# Variants of a nanobody designed against an NTF2-related export protein

The starting design was a nanobody (VHH) modelled against an NTF2-related export protein from Percomorphaceae. Its CDR2 lay along a target helix, while CDR3 reached from the helical surface to a neighboring strand and loop.

Target sequence: MSDQEKMLVSLAESFVQEYYNQFDNTNRMGLSNLYSFDACLTWEGSPFQGKEAIAGKLVNLPFKRIKHIITKQDFQPTVDGCVLIMVFGQLQIDDERPMPFHQVFMLKFQNGGWACTNDVFRLGLHNIPV

Starting nanobody: DVQLVESGGGLVQPGGSLRLSCAASGFTFSRSAMGWFRQAPGKEREFIGAISGSLGSTFYAISEKGRFTISRDNSKNTLYLQMNSLRPEDTAVYYCAKQKNWLNYNTDNADYWGQGTLVTVSS

A model of the two together, with the target as the first chain:
């Protein structure tokens, strides 16, 4: 892996750690600052287009306490200088039994900084009708 | 009222080192992203680096190439910039800022600024 790719992976790793710490512990309202203006979130198959819609979804999630427990994460620099991130882990809501989750982020450098442009979140539940 | 007060500037010889401080008040420092910028005479304000409020993750402008280190002491509400291997091109007024996040170098990402401290690097 090139020195540039190693730097991108390190940046992406810090993004993931900070993202979930802000989500779980400190400032979920402020997560909108990590998304680009025109970012898209797909949450359990439902799309939310734009930084404001994403912020609204995240703030209105129906829980009092949440914890993301990361099992594995993968970082893939793209040919166009972005970083694709795959996170696999467990999600604990309101002291319930942990549930598996997967989340994909795309980070892109634009407008003088790194921002998430794409975010896909899924619970790993196998009893969902297909 | 948010206040940011930089200190530690002065005259230093090329190759020397200097540590800048930024005393913060009027907000929850430990939860806030903070950054350092500089402005040389006749130039636009330039991003140096930033540090997150939660885990202390850092992000640096590529041009700094490891000569500068940002740190914070949340117990003292103080942000630091350690500058090593200083060059005449580093002569500038240095500003600390309270930022929206630690990953963006636009001045629009900064909510509040200090008044700055002058660093002069000359032989």
């Amino acid at each position: 892996m090139s020195d540039q790719e190693k730097m991108l992976v390190s940046l992406a790793e810090s993004f993931v750690q900070e993202y979930y710490n802000q989500f779980d512990n400190t400032n979920r309202m402020g997560l909108s600052n990590l998304y680009s203006f025109d970012a898209c979130l797909t949450w359990e198959g439902s799309p939310f287009q734009g930084k404001e819609a994403i912020a609204g979804k995240l703030v209105n999630l129906p829980f009092k306490r949440i914890k993301h427990i990361i099992t594995k994460q993968d970082f893939q620099p793209t040919v166009d200088g972005c970083v694709l991130i795959m996170v696999f882990g467990q999600l604990q809501i309101d002291d319930e039994r942990p549930m598996p989750f997967h989340q994909v982020f795309m980070l892109k450098f634009q407008n003088g900084g790194w921002a998430c442009t794409n975010d896909v979140f899924r619970l790993g539940l196998h009893n969902i009708p297909v | 009222d948010v206040q940011l007060v930089e200190s530690g500037g002065g005259l230093v010889q090329p190759g020397g080192s200097l540590r800048l401080s930024c005393a913060a008040s009027g907000f929850t420092f430990s939860r806030s992203a903070m950054g350092w910028f500089r402005q040389a005479p006749g130039k636009e304000r330039e991003f140096i680096g930033a540090i997150s409020g939660s885990l202390g993750s850092t992000f640096y402008a590529i041009s700094e190439k490891g000569r500068f280190t940002i740190s914070r002491d949340n117990s003292k509400n103080t942000l630091y910039l350690q500058m090593n291997s200083l060059r005449p091109e580093d002569t500038a007024v240095y500003y600390c800022a309270k930022q929206k996040n630690w990953l963006n170098y636009n001045t629009d990402n900064a909510d509040y600024w200090g008044q700055g401290t002058l660093v002069t690097v000359s032989s």

Residues are numbered sequentially along each chain, not by an antibody scheme. In CDR2, S52, S54 and S57 hydrogen-bonded to target E18, with L55 packed alongside and F59 resting on target L11. In CDR3, W102 lay against target F15, E18 and L34, and the backbones of L103 and Y105 paired with those of target W114 and G112, respectively.

All structures and outcomes here are computed assessments of the interface, and none was checked by experiment. Each mutant was made from and compared with the baseline, the best design up to that point.

## 1. L55Y

L55Y in CDR2 was predicted to impair binding. The leucine had packed against Q17, E18 and N21 of the target helix, whereas the mutant could not be placed reliably. A long, rigid phenol may fit poorly on that patch.

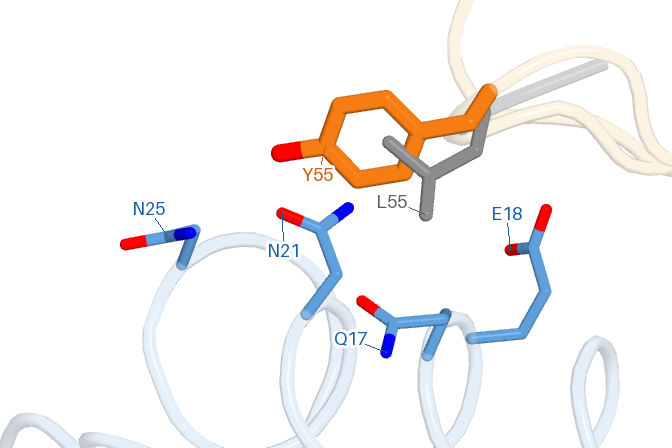
L55Y laid onto the baseline's pose, with the old side chain gray, the new one orange, and target Q17, E18, N21 and N25 blue. The close-ups each come from a single predicted structure, whose polar contacts are dashed; a bond that most other predictions lack is treated as absent in the text.

## 2. W102F

The calculation disfavored W102F in CDR3. Tryptophan had spanned target F15, E18 and L34, and with phenylalanine the nanobody's position became uncertain. The smaller ring probably covers too little of this surface, despite being aromatic.

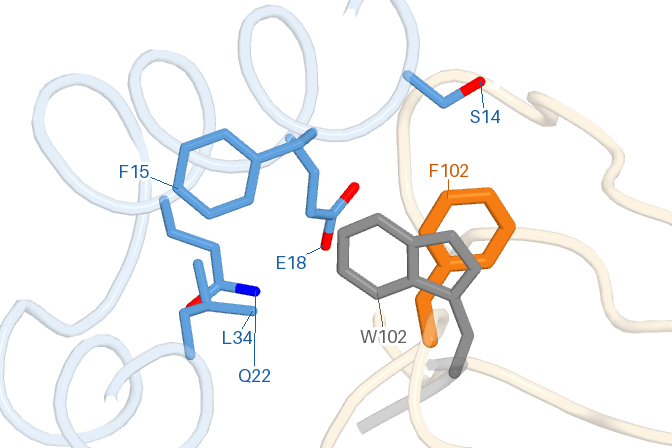
W102F with target S14, F15, E18, Q22 and L34.

## 3. S57Q

The predicted effect of S57Q in CDR2 was negative. Serine had sat against target E18, hydrogen-bonding to it through both backbone and side chain. No dependable pose emerged for the mutant. Glutamine can also donate hydrogen bonds, but its amide may overshoot so close a carboxylate.

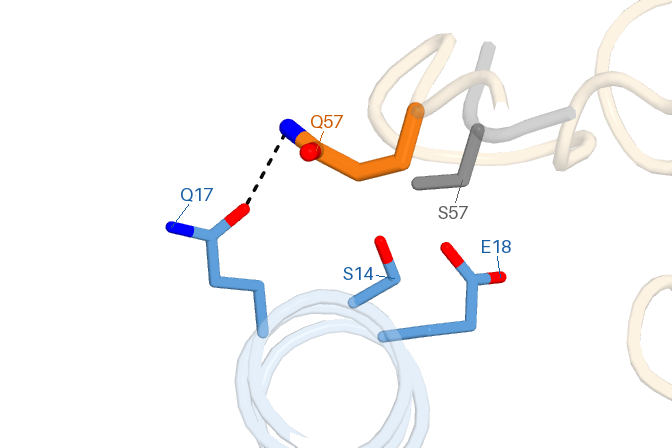
S57Q beside target S14, Q17 and E18.

## 4. L55V

L55V was predicted to be harmful. Leucine's packing on target Q17, E18 and N21 gave way to an unresolved interface. Valine is also hydrophobic, but it is shorter and branches nearer the backbone, so it may fail to reach the helix.

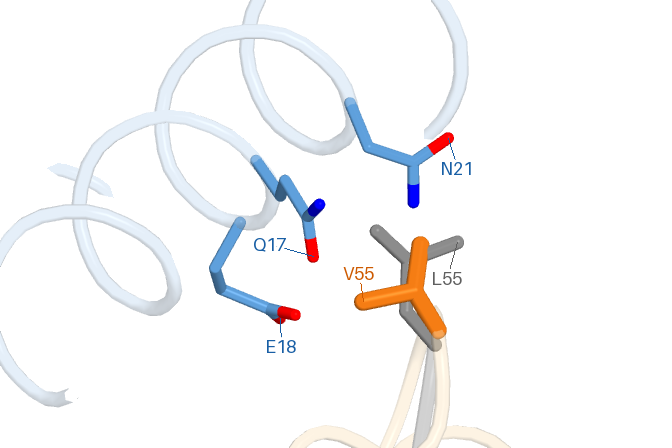
L55V with target Q17, E18 and N21.

## 5. N101F

N101F in CDR3 was predicted to be damaging. Asparagine had hydrogen-bonded to the backbone of target N33 and leaned on target L34; the mutant had no trustworthy placement. A phenyl ring cannot supply that bond, and its bulk may have added to the cost.

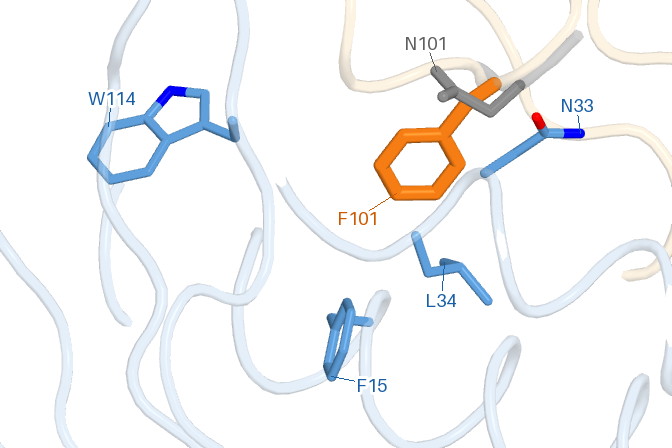
N101F among target F15, N33, L34 and W114.

## 6. R31N

R31N in CDR1 was predicted to improve binding and became the baseline. Both side chains only grazed target T26, but binder K100 in CDR3 now packed against target N33. The benefit may have been indirect, since the contacts at position 31 itself did not explain it.

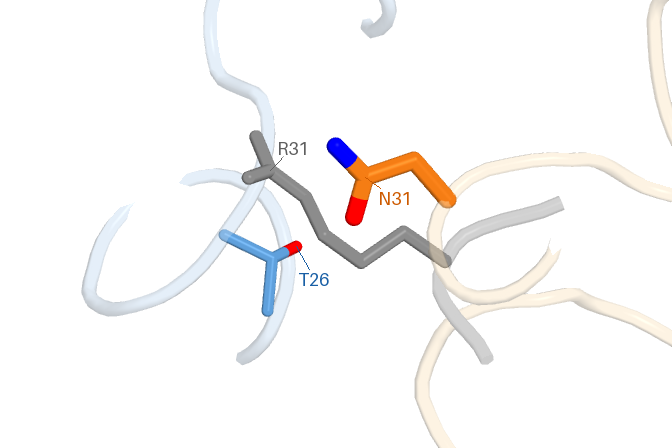
R31N near target T26.

## 7. N106R

The calculation favored N106R in CDR3, which was carried forward with R31N. Asparagine had hydrogen-bonded to the backbone of target N111, while arginine lay against N111 and G112 of that loop. Binder N104 took up a bond to the N111 backbone and packed on G112, although binder W102 lost contact with target F15. A closer fit around the loop plausibly outweighed that loss.

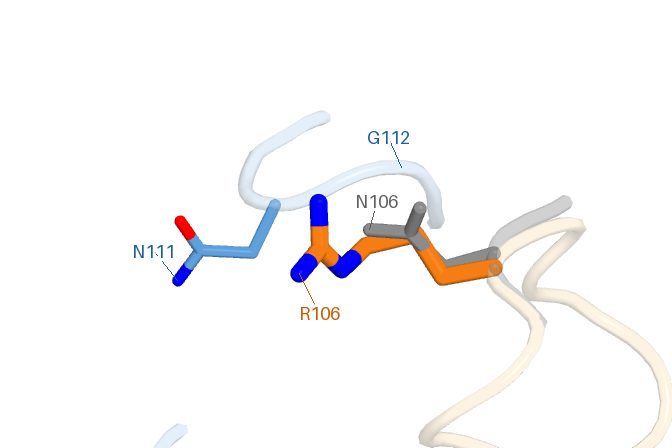
N106R with target N111 and G112.

## 8. S57L

S57L was predicted to be highly damaging. Serine had hydrogen-bonded to target E18, and the leucine mutant could not be positioned with confidence. Together with S57Q, this suggested that the site needs a small polar group, since longer side chains fared poorly whether polar or not.

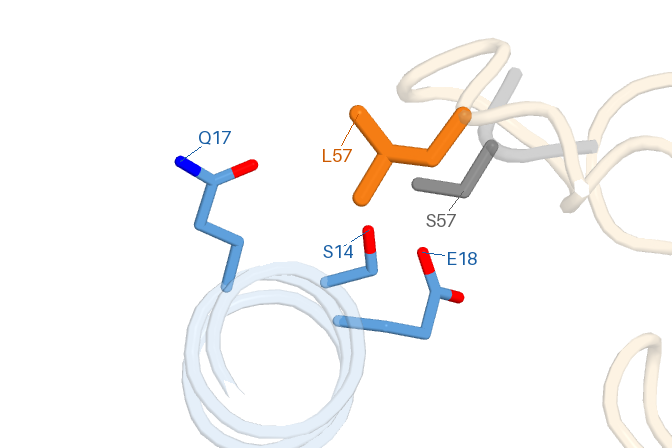
S57L beside target S14, Q17 and E18.

## 9. S32Y

S32Y in CDR1 had a strongly negative predicted effect. Serine had made no persistent contact with the target, and the mutant's pose was uncertain, so contacts offered no explanation. One possibility is that the large ring disturbed the nanobody's own loops.

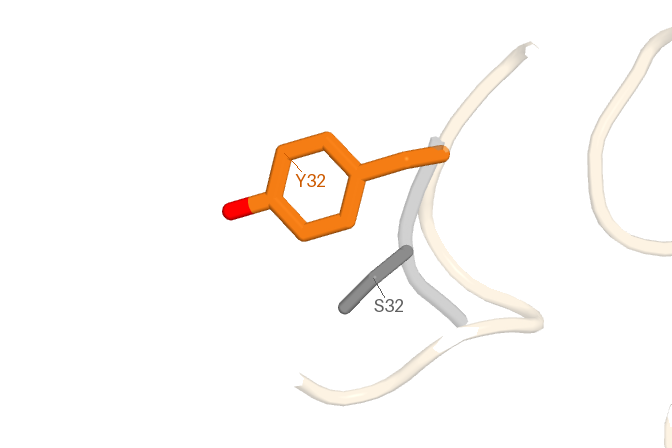
S32Y, with no target residue near enough to be drawn.

## 10. W102N

W102N was predicted to impair binding severely. In this baseline, tryptophan rested on target E18 and L34, and asparagine yielded no reliable arrangement. As with W102F, the likely cause was loss of the broad indole surface, which a small amide cannot replace.

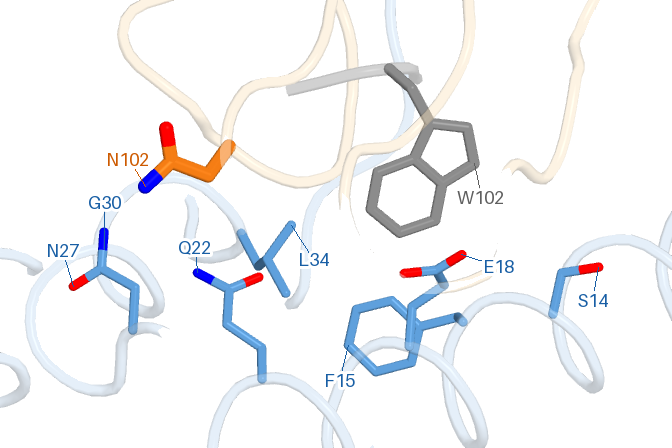
W102N laid onto the baseline's pose, with target S14, F15, E18, Q22, N27, G30 and L34.

## 11. L55F

The calculation strongly disfavored L55F. Phenylalanine kept leucine's contacts with target E18 and N21, but left Q17 for Q22, N25 and T26, and the nanobody shifted. The backbone of binder T58 gained a hydrogen bond to target S14, while binder F59 exchanged target W114 for M7 and S10.

Meanwhile, binder S54 lost its hydrogen bond to target N21, and binder S57 its backbone bond to target E18. The ring seems to have gained packing at the expense of CDR2's polar fit, a reminder that touching more residues need not make a better interface.

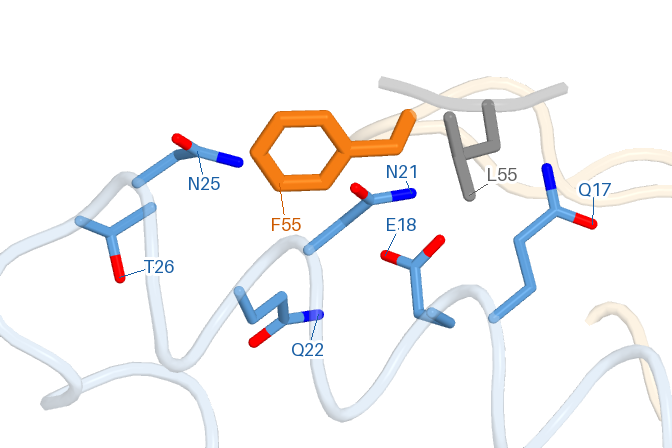
L55F with target Q17, E18, N21, Q22, N25 and T26.

## 12. S54A

S54A in CDR2 was predicted to be very harmful. Serine had hydrogen-bonded to target N21, which alanine merely brushed. Binder N104 also lost its bond to the target N111 backbone and its packing on G112. Because this change removes only a hydroxyl, that group probably helped hold the wider interface in place.

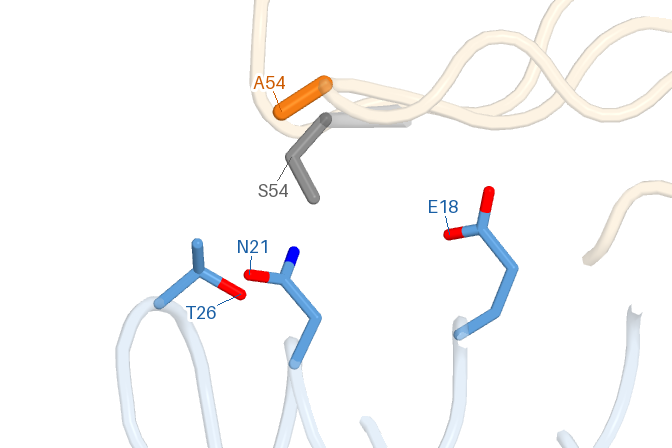
S54A near target E18, N21 and T26.

## 13. N31T

The predicted effect of N31T was strongly negative. In the current baseline, asparagine packed against target N27, whereas threonine made no lasting contact. Binder N104 again let go of target N111 and G112. Threonine's branched side chain may have altered how the loops sat, though the link to CDR3 was unclear.

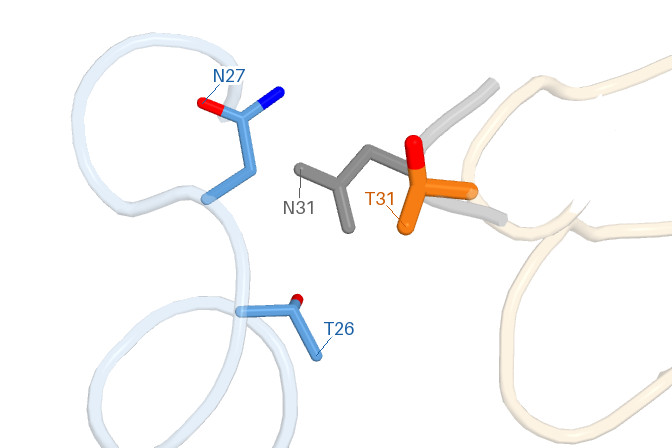
N31T with target T26 and N27.

## 14. L55M

L55M was predicted to impair binding greatly. Where leucine had fitted against target Q17, E18 and N21, methionine gave no well-defined complex. The two are similar in size and both nonpolar, so leucine's branched shape appeared to matter.

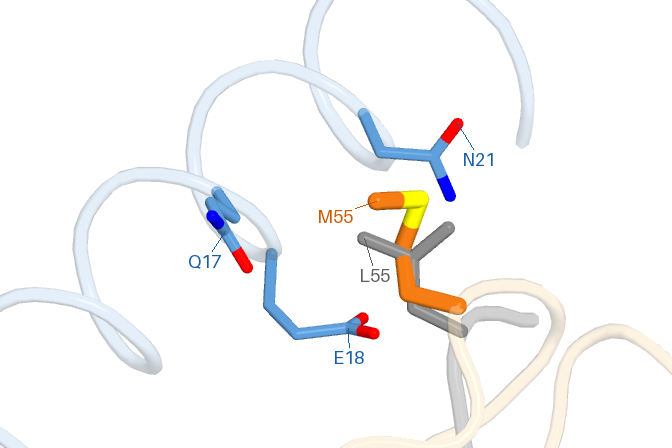
L55M beside target Q17, E18 and N21.

## 15. F59I

F59I in CDR2 was disfavored by the calculation. Phenylalanine had packed on target L11 and W114, but isoleucine only skimmed L11. Binder N104 also lost its contacts with target N111 and G112. The ring's reach probably let it bridge hydrophobic residues on the helix and strand.

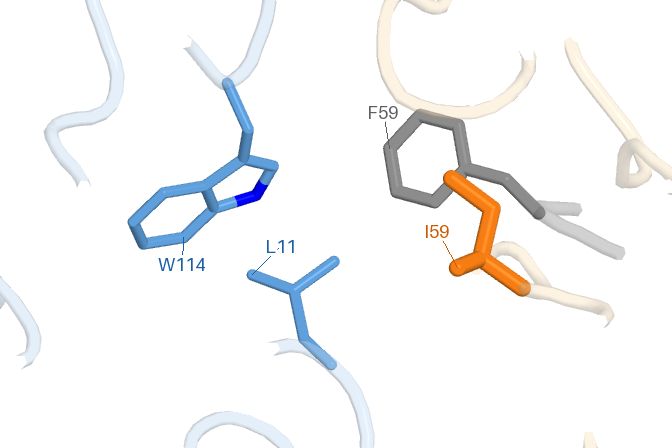
F59I with target L11 and W114.

## 16. L55I

L55I was predicted to be severely damaging. Leucine had covered target Q17, E18 and N21, yet its isomer left the pose in doubt. With tyrosine, valine, phenylalanine and methionine also disfavored, this patch seemed to select for both leucine's length and its branch point.

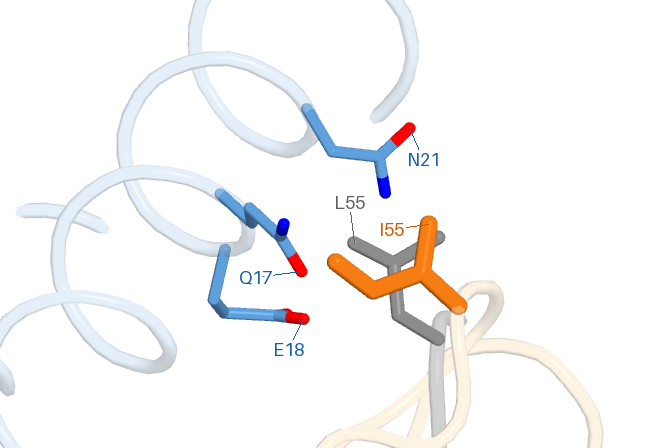
L55I next to target Q17, E18 and N21.

## 17. L103F

The calculation heavily disfavored L103F in CDR3. Leucine had packed on target L11 and W114 while its backbone hydrogen-bonded to that of W114. The mutant could not be seated convincingly. A larger ring may crowd the site and keep the backbones too far apart to pair.

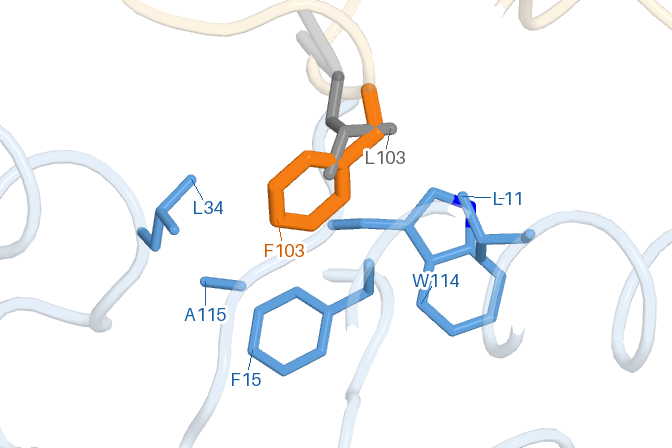
L103F among target L11, F15, L34, W114 and A115.

## 18. Y105E

Y105E in CDR3 was predicted to be highly advantageous and became the baseline. Glutamate kept tyrosine's backbone hydrogen bond and packing with target G112, but gave up target F109. Binder N104 also stopped packing on G112. These losses did not account for the gain. A smaller, charged side chain may suit this position beside the loop, but no salt bridge was seen.

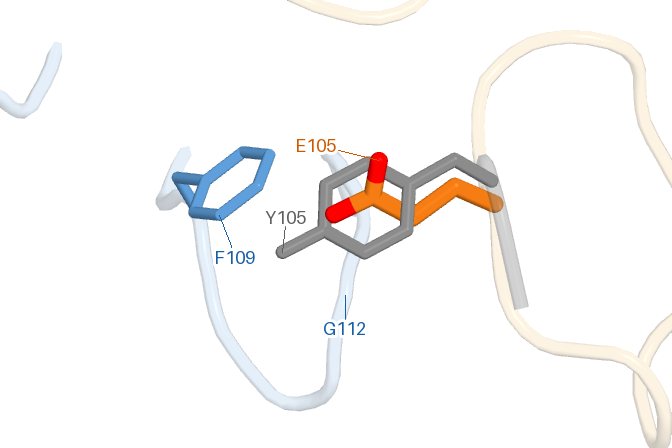
Y105E with target F109 and G112.

## The best design and what the predictions favor

The best design combined R31N, N106R and Y105E. It ranked far above the start, and its interface was predicted with confidence.

Final nanobody: DVQLVESGGGLVQPGGSLRLSCAASGFTFSNSAMGWFRQAPGKEREFIGAISGSLGSTFYAISEKGRFTISRDNSKNTLYLQMNSLRPEDTAVYYCAKQKNWLNERTDNADYWGQGTLVTVSS

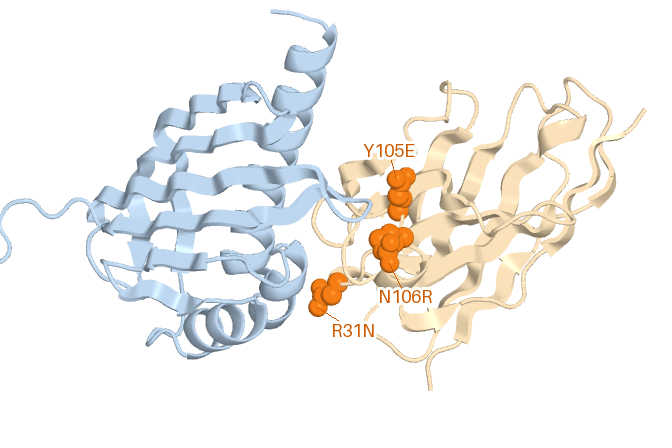
The whole final complex, with the target pale blue, the nanobody pale orange and side chains that differ from the start as orange spheres.

Along the target helix, the predictions favor small hydroxyl side chains at binder positions 54 and 57, hydrogen-bonding around target E18 and N21. Binder S52 joins this network but was not varied. Beside them, the preferred packing comes from leucine at 55 and from phenylalanine at 59, which spans target L11 and W114.

In CDR3, they favor asparagine at 101 for the target N33 backbone, tryptophan at 102 over target E18 and L34, and leucine at 103 against target W114. The target's N111–G113 loop is held largely through its backbone, by binder N104 and E105, with R106 packed alongside. In CDR1, asparagine is preferred to arginine or threonine at 31.

The predictions argue against reshaping binder L55, shrinking F59 or W102, removing the S54 hydroxyl, lengthening S57, or placing aromatic rings at 32, 101 or 103. Every favored change lay outside the central serines and hydrophobic residues and left those side chains as they were.